The binder covers a surface of helices and loops where aromatic side chains lie beside many lysines and arginines. This surface belongs to an SCP domain-containing protein from Dehalococcoides mccartyi. All structures and binding effects here are computed, not measured.

Target sequence: MLNSYAIHRLINKRRKQIYAPKLHWSFKLYRLAKENSRIMAKTGGMHPSSKSEYSECVCTGPLDMSSRDVFNLWVHNPGNWEIMRNPYLVQAAVSVSRNKKGVYITWICRARADSRLFF

Starting binder: MTEEEVQFAIDNGYISEEDNKTVRDLTAEFEKDGGKSFSPDEKEDYEEEISIFRMIVRLALLGLSDDDVDDDQ

Folding the sequences together gives this model.
């Protein structure tokens, strides 16, 4: 079963396990994620985010891909995991788009404004 | 779902006032003509956004957290 909010909850569970703050769902970020997932579904390929104030993870896979499959792919990718574990993140959202070939998933997140203590 | 249930979710920090307004504006736009002005893709996106909103309200009513998932078994 593939569900945007299920992926969000899996990410928050993992963040709890590593003592990172919980991410609050944002419908603003959801709509940005939806735009990106829709572009990927139309083009059949990966599309990087154009906004520098956000970070993202993207994924494509077969139509039977599950929420846990998506989460596991991201967690086991060092580049994605580095973003997902960032303790300065405060908000996120996930969107899924489909075409007849597969699923296209975008997770977008935002860090708190005062992150200079860590960067 | 009722306005009282949504207000409970807001009062308990599950939904922000900004997010509630965002969803309400989308619902109002959809209901102006029963969704006839929405493309099939826009209808799908609308239905997914509403489904997510309802899930968050349901979590609030059940007292469940976004990081307290029990499907790690």
């Amino acid at each position: 079963m593939l569900n945007s909010y299920a992926i969000h909850r899996l990410i928050n569970k993992r963040r709890k396990q590593i003592y990172a703050p919980k991410l609050h769902w944002s419908f603003k970020l959801y709509r940005l994620a939806k735009e990106n997932s829709r572009i990927m579904a139309k083009t059949g390929g990966m599309h990087p985010s154009s906004k520098s104030e956000y970070s993202e993870c993207v994924c494509t896979g077969p139509l039977d891909m599950s929420s846990r499959d998506v989460f596991n792919l991201w967690v086991h990718n060092p580049g994605n995991w580095e973003i997902m574990r960032n303790p300065y993140l405060v908000q996120a959202a996930v969107s899924v788009s489909r075409n007849k070939k597969g699923v296209y998933i975008t997770w977008i997140c935002r860090a708190r404004a005062d992150s200079r203590l860590f960067f | 779902m009722t306005e009282e249930e949504v207000q409970f979710a807001i009062d308990n920090g599950y939904i922000s006032e900004e997010d509630n307004k965002t969803v309400r504006d989308l619902t109002a736009e959809f209901e102006k003509d029963g969704g006839k002005s929405f493309s099939p893709d826009e209808k799908e996106d609308y239905e997914e956004e509403i489904s997510i909103f309802r899930m968050i309200v349901r979590l609030a009513l059940l007292g469940l957290s976004d990081d307290d998932v029990d499907d790690d078994q």

Each trial changes the binder and is compared with the parent, the best design so far.

Problem: Is binding impaired by asparagine in place of Asp19?

Solution: Not at all; predicted binding is greatly enhanced, and this design becomes the parent. From the binder's second helix, Asp19 lies against the target's Phe27 and hydrogen-bonds to its backbone. Asparagine keeps both contacts and adds a bond to the backbone of target Trp25. Its amide can donate as well as accept hydrogen bonds, which probably suits this exposed backbone.

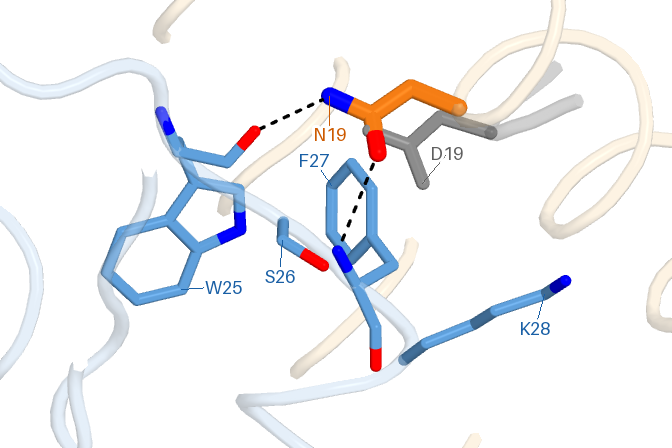
Asparagine in place of Asp19 near target Trp25 and Phe27, with the old side chain gray, the new one orange and target residues blue. Here and below, any dashes link polar atoms that lie close in one sampled model; the text goes by what most predictions agree on, which may be fewer bonds.

Problem: Are glutamate in place of Asp41, aspartate in place of Ile56 and tyrosine in place of Leu64 deleterious to binding?

Solution: Yes, severely so in the prediction. Ile56, in the third helix, rests against the target's Tyr5, Trp25 and Phe27, whereas aspartate reaches only Tyr5. A charge among these rings is the likeliest culprit, though the changes come together. Glu41 gains a salt bridge to target Arg38, and position 64 only grazes the target either way.

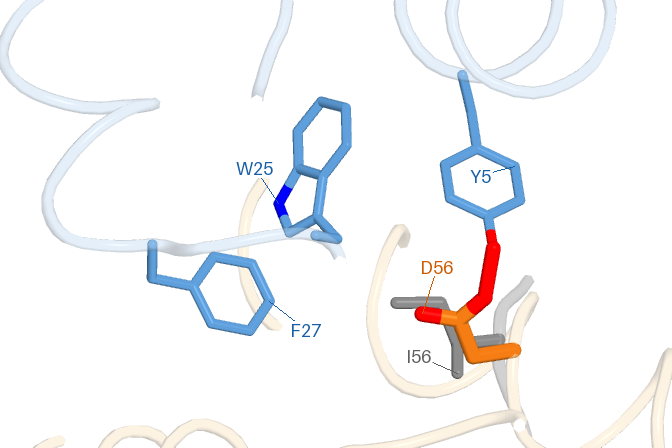
Aspartate in place of Ile56, with target Tyr5, Trp25 and Phe27.

Problem: Is tryptophan in place of Glu44 likely to strengthen binding?

Solution: No, it probably weakens it greatly, and no reliable bound structure emerges. Glu44 only brushes the target's Arg38, so its contacts do not explain a loss this large.

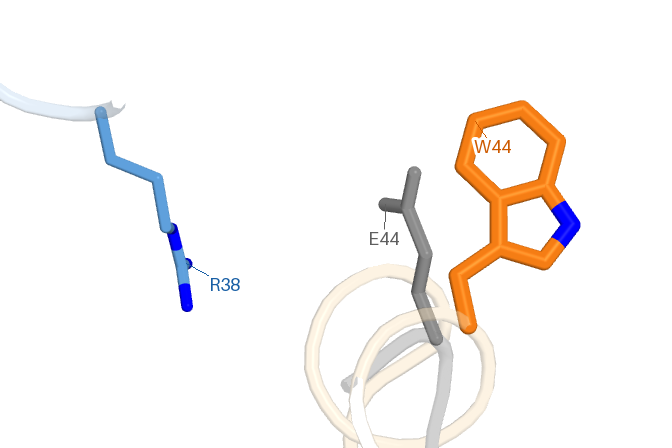
Tryptophan in place of Glu44, with target Arg38.

Problem: How do isoleucine in place of Glu49, serine in place of Asp67 and glutamate in place of Val69 change binding?

Solution: They leave predicted binding about as it is, and the parent stays. Ile49 still meets the target's Phe27 and Tyr30 but gives up the salt bridge to Arg31. In the fourth helix, Ser67 loses the bridge to target Lys16, and Glu69 makes no lasting contact. The lost contacts do not explain the even result.

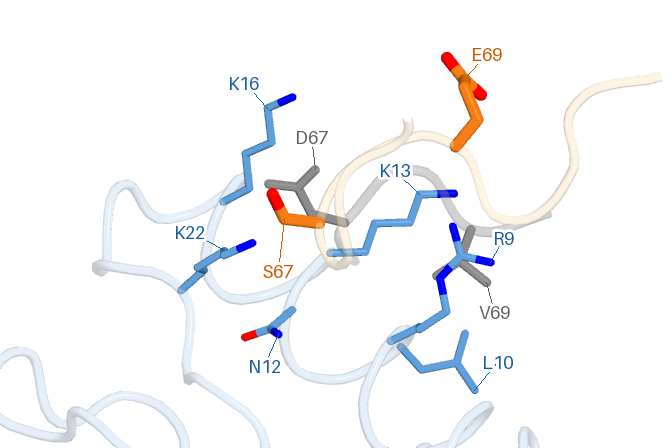
Serine in place of Asp67 and glutamate in place of Val69, with target Arg9, Asn12, Lys13 and Lys16.

Problem: Is binding impaired by methionine in place of Ile56?

Solution: No, predicted binding is enhanced, and the change is carried forward. Both side chains touch the target's Tyr5, Trp25 and Phe27, so the contacts alone do not explain the gain. Flexible, unbranched methionine may fit more snugly among the rings.

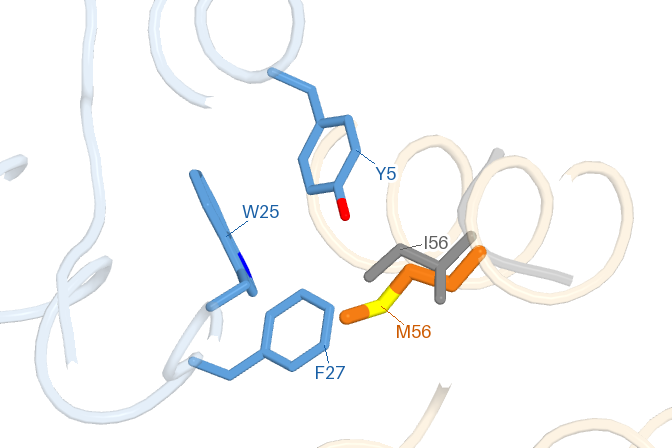
Methionine in place of Ile56, with target Tyr5, Trp25 and Phe27.

Problem: Is tyrosine in place of Asn19 deleterious to binding?

Solution: Yes, it is predicted to be highly deleterious, leaving no trustworthy model of the complex. A bulky ring presumably cannot reproduce the small amide's hydrogen bonds to the backbone of the target's Trp25 and Phe27.

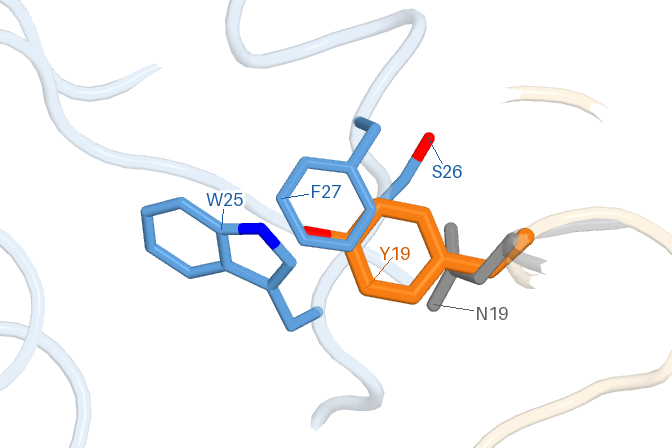
Tyrosine in place of Asn19, laid onto the parent's pose beside target Trp25, Ser26 and Phe27.

Problem: Are arginine in place of Glu44, threonine in place of Met56 and aspartate in place of Leu59 likely to strengthen binding?

Solution: No, they probably weaken it greatly. In this parent Glu44 forms a salt bridge with the target's Arg38, while arginine finds no stable partner. The shorter Thr56 no longer reaches target Phe27. Asp59 trades packing against target Arg9 for a salt bridge to it and a hydrogen bond to Tyr5. Any of the three could contribute.

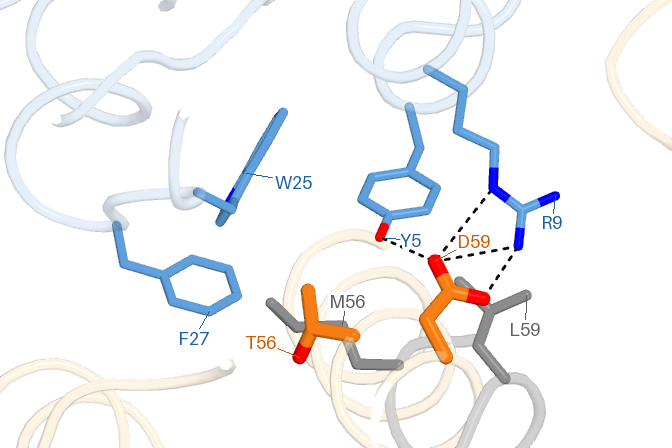
Threonine in place of Met56 and aspartate in place of Leu59, with target Tyr5, Arg9, Trp25 and Phe27.

Problem: How does lysine in place of Asp67 change binding?

Solution: It sharply erodes predicted binding. Asp67 lies against the target's Asn12 and forms a salt bridge with Lys16, whereas lysine merely skims Arg9. Neighboring binder residues Ser65 and Asp66 also lose hydrogen bonds. This positive surface probably repels the new charge.

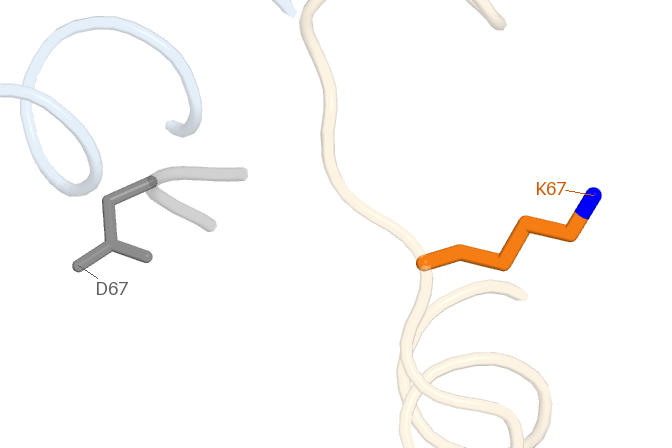
Lysine in place of Asp67, with the old binder laid onto the new pose and no target residue close enough to draw.

Problem: Is binding impaired by asparagine in place of Asp41, isoleucine in place of Met56 and serine in place of Asp67?

Solution: Yes, predicted binding is impaired. Asn41 and Ser67 give up salt bridges to the target's Arg38 and Lys16, respectively. Ile56 keeps all three aromatic contacts but reverses an earlier gain, which may account for part of the loss.

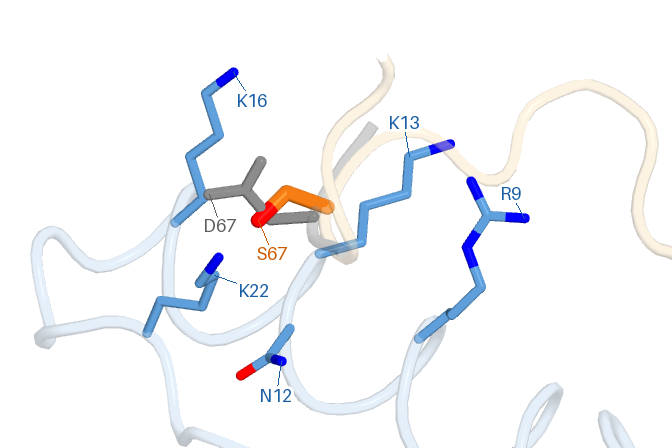
Serine in place of Asp67, with target Asn12, Lys13 and Lys16.

Problem: Is methionine in place of Phe53 deleterious to binding?

Solution: No, it is predicted to be neutral, and the parent stays. Either side chain reaches from the third helix to the target's Phe27, suggesting that this contact does not require a second aromatic ring.

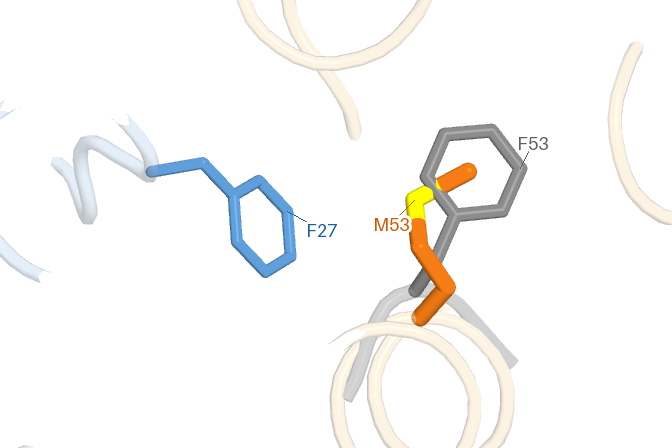
Methionine in place of Phe53, with target Phe27.

Problem: Are alanine in place of Val23, valine in place of Phe53 and isoleucine in place of Ser65 likely to strengthen binding?

Solution: No, they probably weaken it greatly, and the complex cannot be modelled with confidence. Val23 and Phe53 both touch the target's Phe27, so shrinking them may leave that ring poorly enclosed. Ser65, in a loop, makes a backbone hydrogen bond to target Arg9 that could also be disturbed.

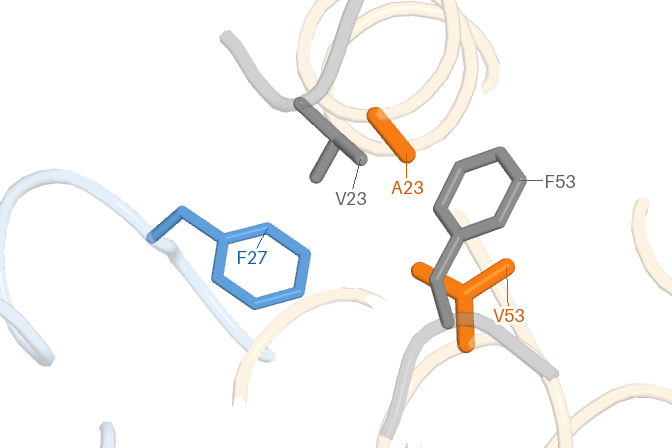
Valine in place of Phe53 and alanine in place of Val23, with target Phe27.

Problem: How do threonine in place of Asp45, isoleucine in place of Glu49 and glutamine in place of Met55 change binding?

Solution: They boost predicted binding, and all three enter the parent. Thr45 replaces a salt bridge to the target's Arg38 with a hydrogen bond. Ile49 loses the bridge to target Arg31 but packs against that residue as well as Phe27 and Tyr30. Gln55 stays on target Tyr5 and adds a hydrogen bond to Asn3. No single change can be given the credit.

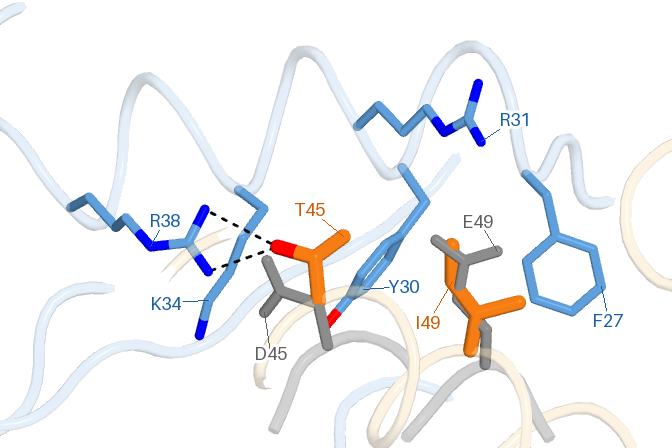
Isoleucine in place of Glu49 and threonine in place of Asp45, with target Phe27, Tyr30, Arg31, Lys34 and Arg38.

Problem: Is binding impaired by aspartate in place of Leu59?

Solution: Yes, the prediction is for impaired binding. Leucine lies against the target's Tyr5 and Arg9, while aspartate makes only a salt bridge to Arg9. Nonpolar packing seems to be worth more here than a charge pair.

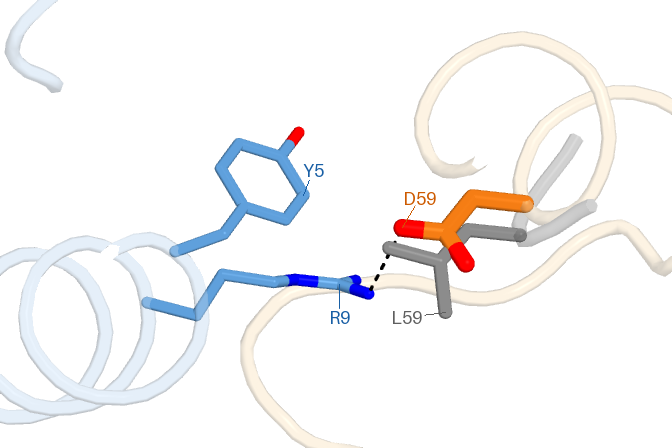
Aspartate in place of Leu59, with target Tyr5 and Arg9.

Problem: Is asparagine in place of Asp41 deleterious to binding?

Solution: No, the computed effect is neutral, and the parent stays. Salt bridges to the target's Arg38 and Lys42 disappear, but packing and a backbone hydrogen bond with Arg38 remain. Those bridges apparently add little, perhaps because water competes for the charges.

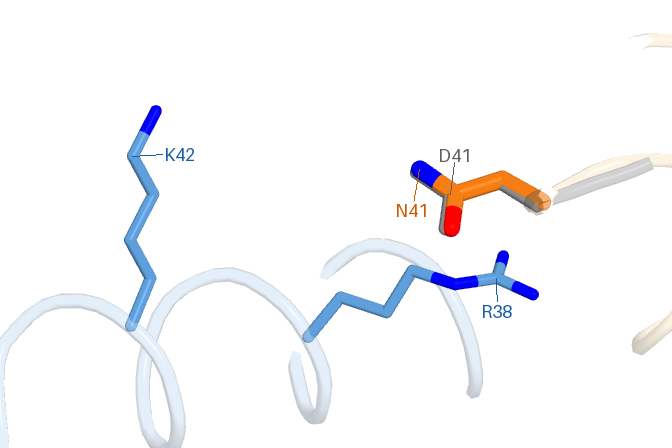
Asparagine in place of Asp41, with target Arg38 and Lys42.

Problem: Is tyrosine in place of Ile52 likely to strengthen binding?

Solution: No, it probably weakens it. Ile52, in the third helix, touches the target's Tyr5, Trp25, Phe27 and Tyr30. Tyrosine loses the Tyr5 contact, and the binder's Gln55 loses its bond to target Asn3. The larger ring may fit this hollow poorly.

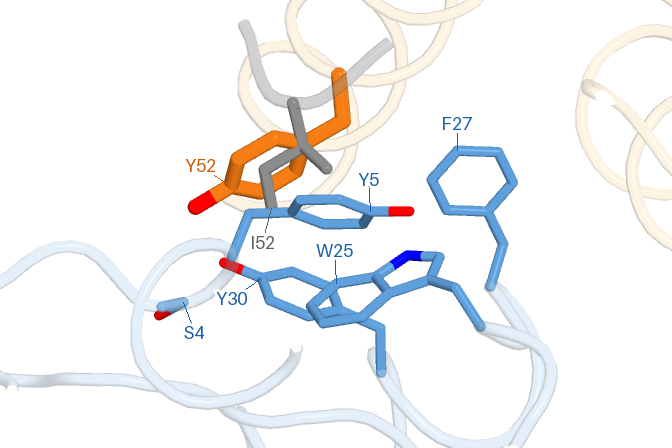
Tyrosine in place of Ile52, with target Tyr5, Trp25, Phe27 and Tyr30.

Problem: How does serine in place of Asp67 change binding?

Solution: It erodes predicted binding. Serine touches the target's Asn12 and Lys16 but loses the salt bridge to Lys16 and a backbone hydrogen bond to Lys13. Alongside the lysine result, this suggests a preference for negative charge, although accompanying changes may have masked it in the earlier neutral trial with serine.

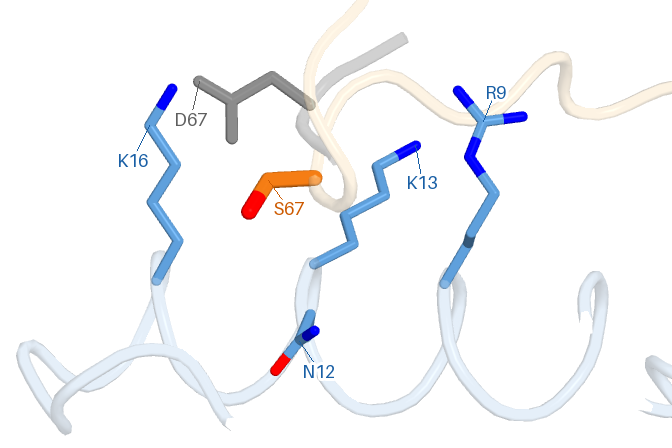
Serine in place of Asp67, with the old binder laid onto the new pose near target Asn12, Lys13 and Lys16.

Problem: Is binding impaired by methionine in place of Phe53 in this newer parent?

Solution: No, predicted binding is preserved, and the parent stays. Methionine again maintains the contact with the target's Phe27.

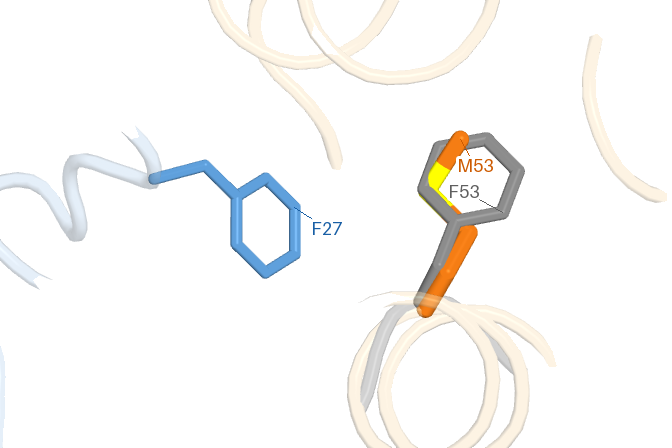
Methionine in place of Phe53, with target Phe27.

The best design overall carries Asn19, Thr45, Ile49, Gln55 and Met56. It is predicted to bind far better than the starting binder, with a confidently modelled interface.

Its sequence: MTEEEVQFAIDNGYISEENNKTVRDLTAEFEKDGGKSFSPDEKETYEEIISIFRQMVRLALLGLSDDDVDDDQ

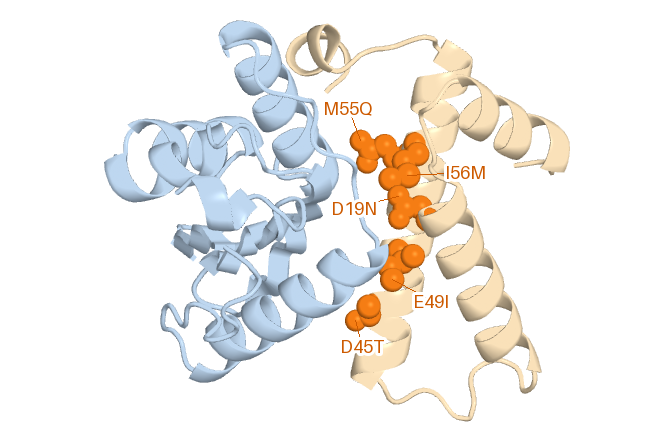
The whole final complex, with the target pale blue, the binder pale orange and side chains that differ from the start as orange spheres.

The predictions favor a binder that covers the target's Tyr5, Trp25, Phe27 and Tyr30 with well-fitted nonpolar side chains: isoleucine at 52, methionine at 56, leucine at 59, and phenylalanine or methionine at 53, supported by Val23. They also favor asparagine at binder position 19 to hydrogen-bond with the target's backbone, and Thr45, Ile49 and Gln55 as a set. Toward the target's positive residues, aspartate is preferred at 67, while the charge at 41 appears dispensable.

The predictions argue against bulky rings at 19, 44 and 52, aspartate at 59 and lysine at 67. Less certainly, since these changes came in groups, they also argue against short polar residues at 56 and against shrinking the side chains around the target's Phe27.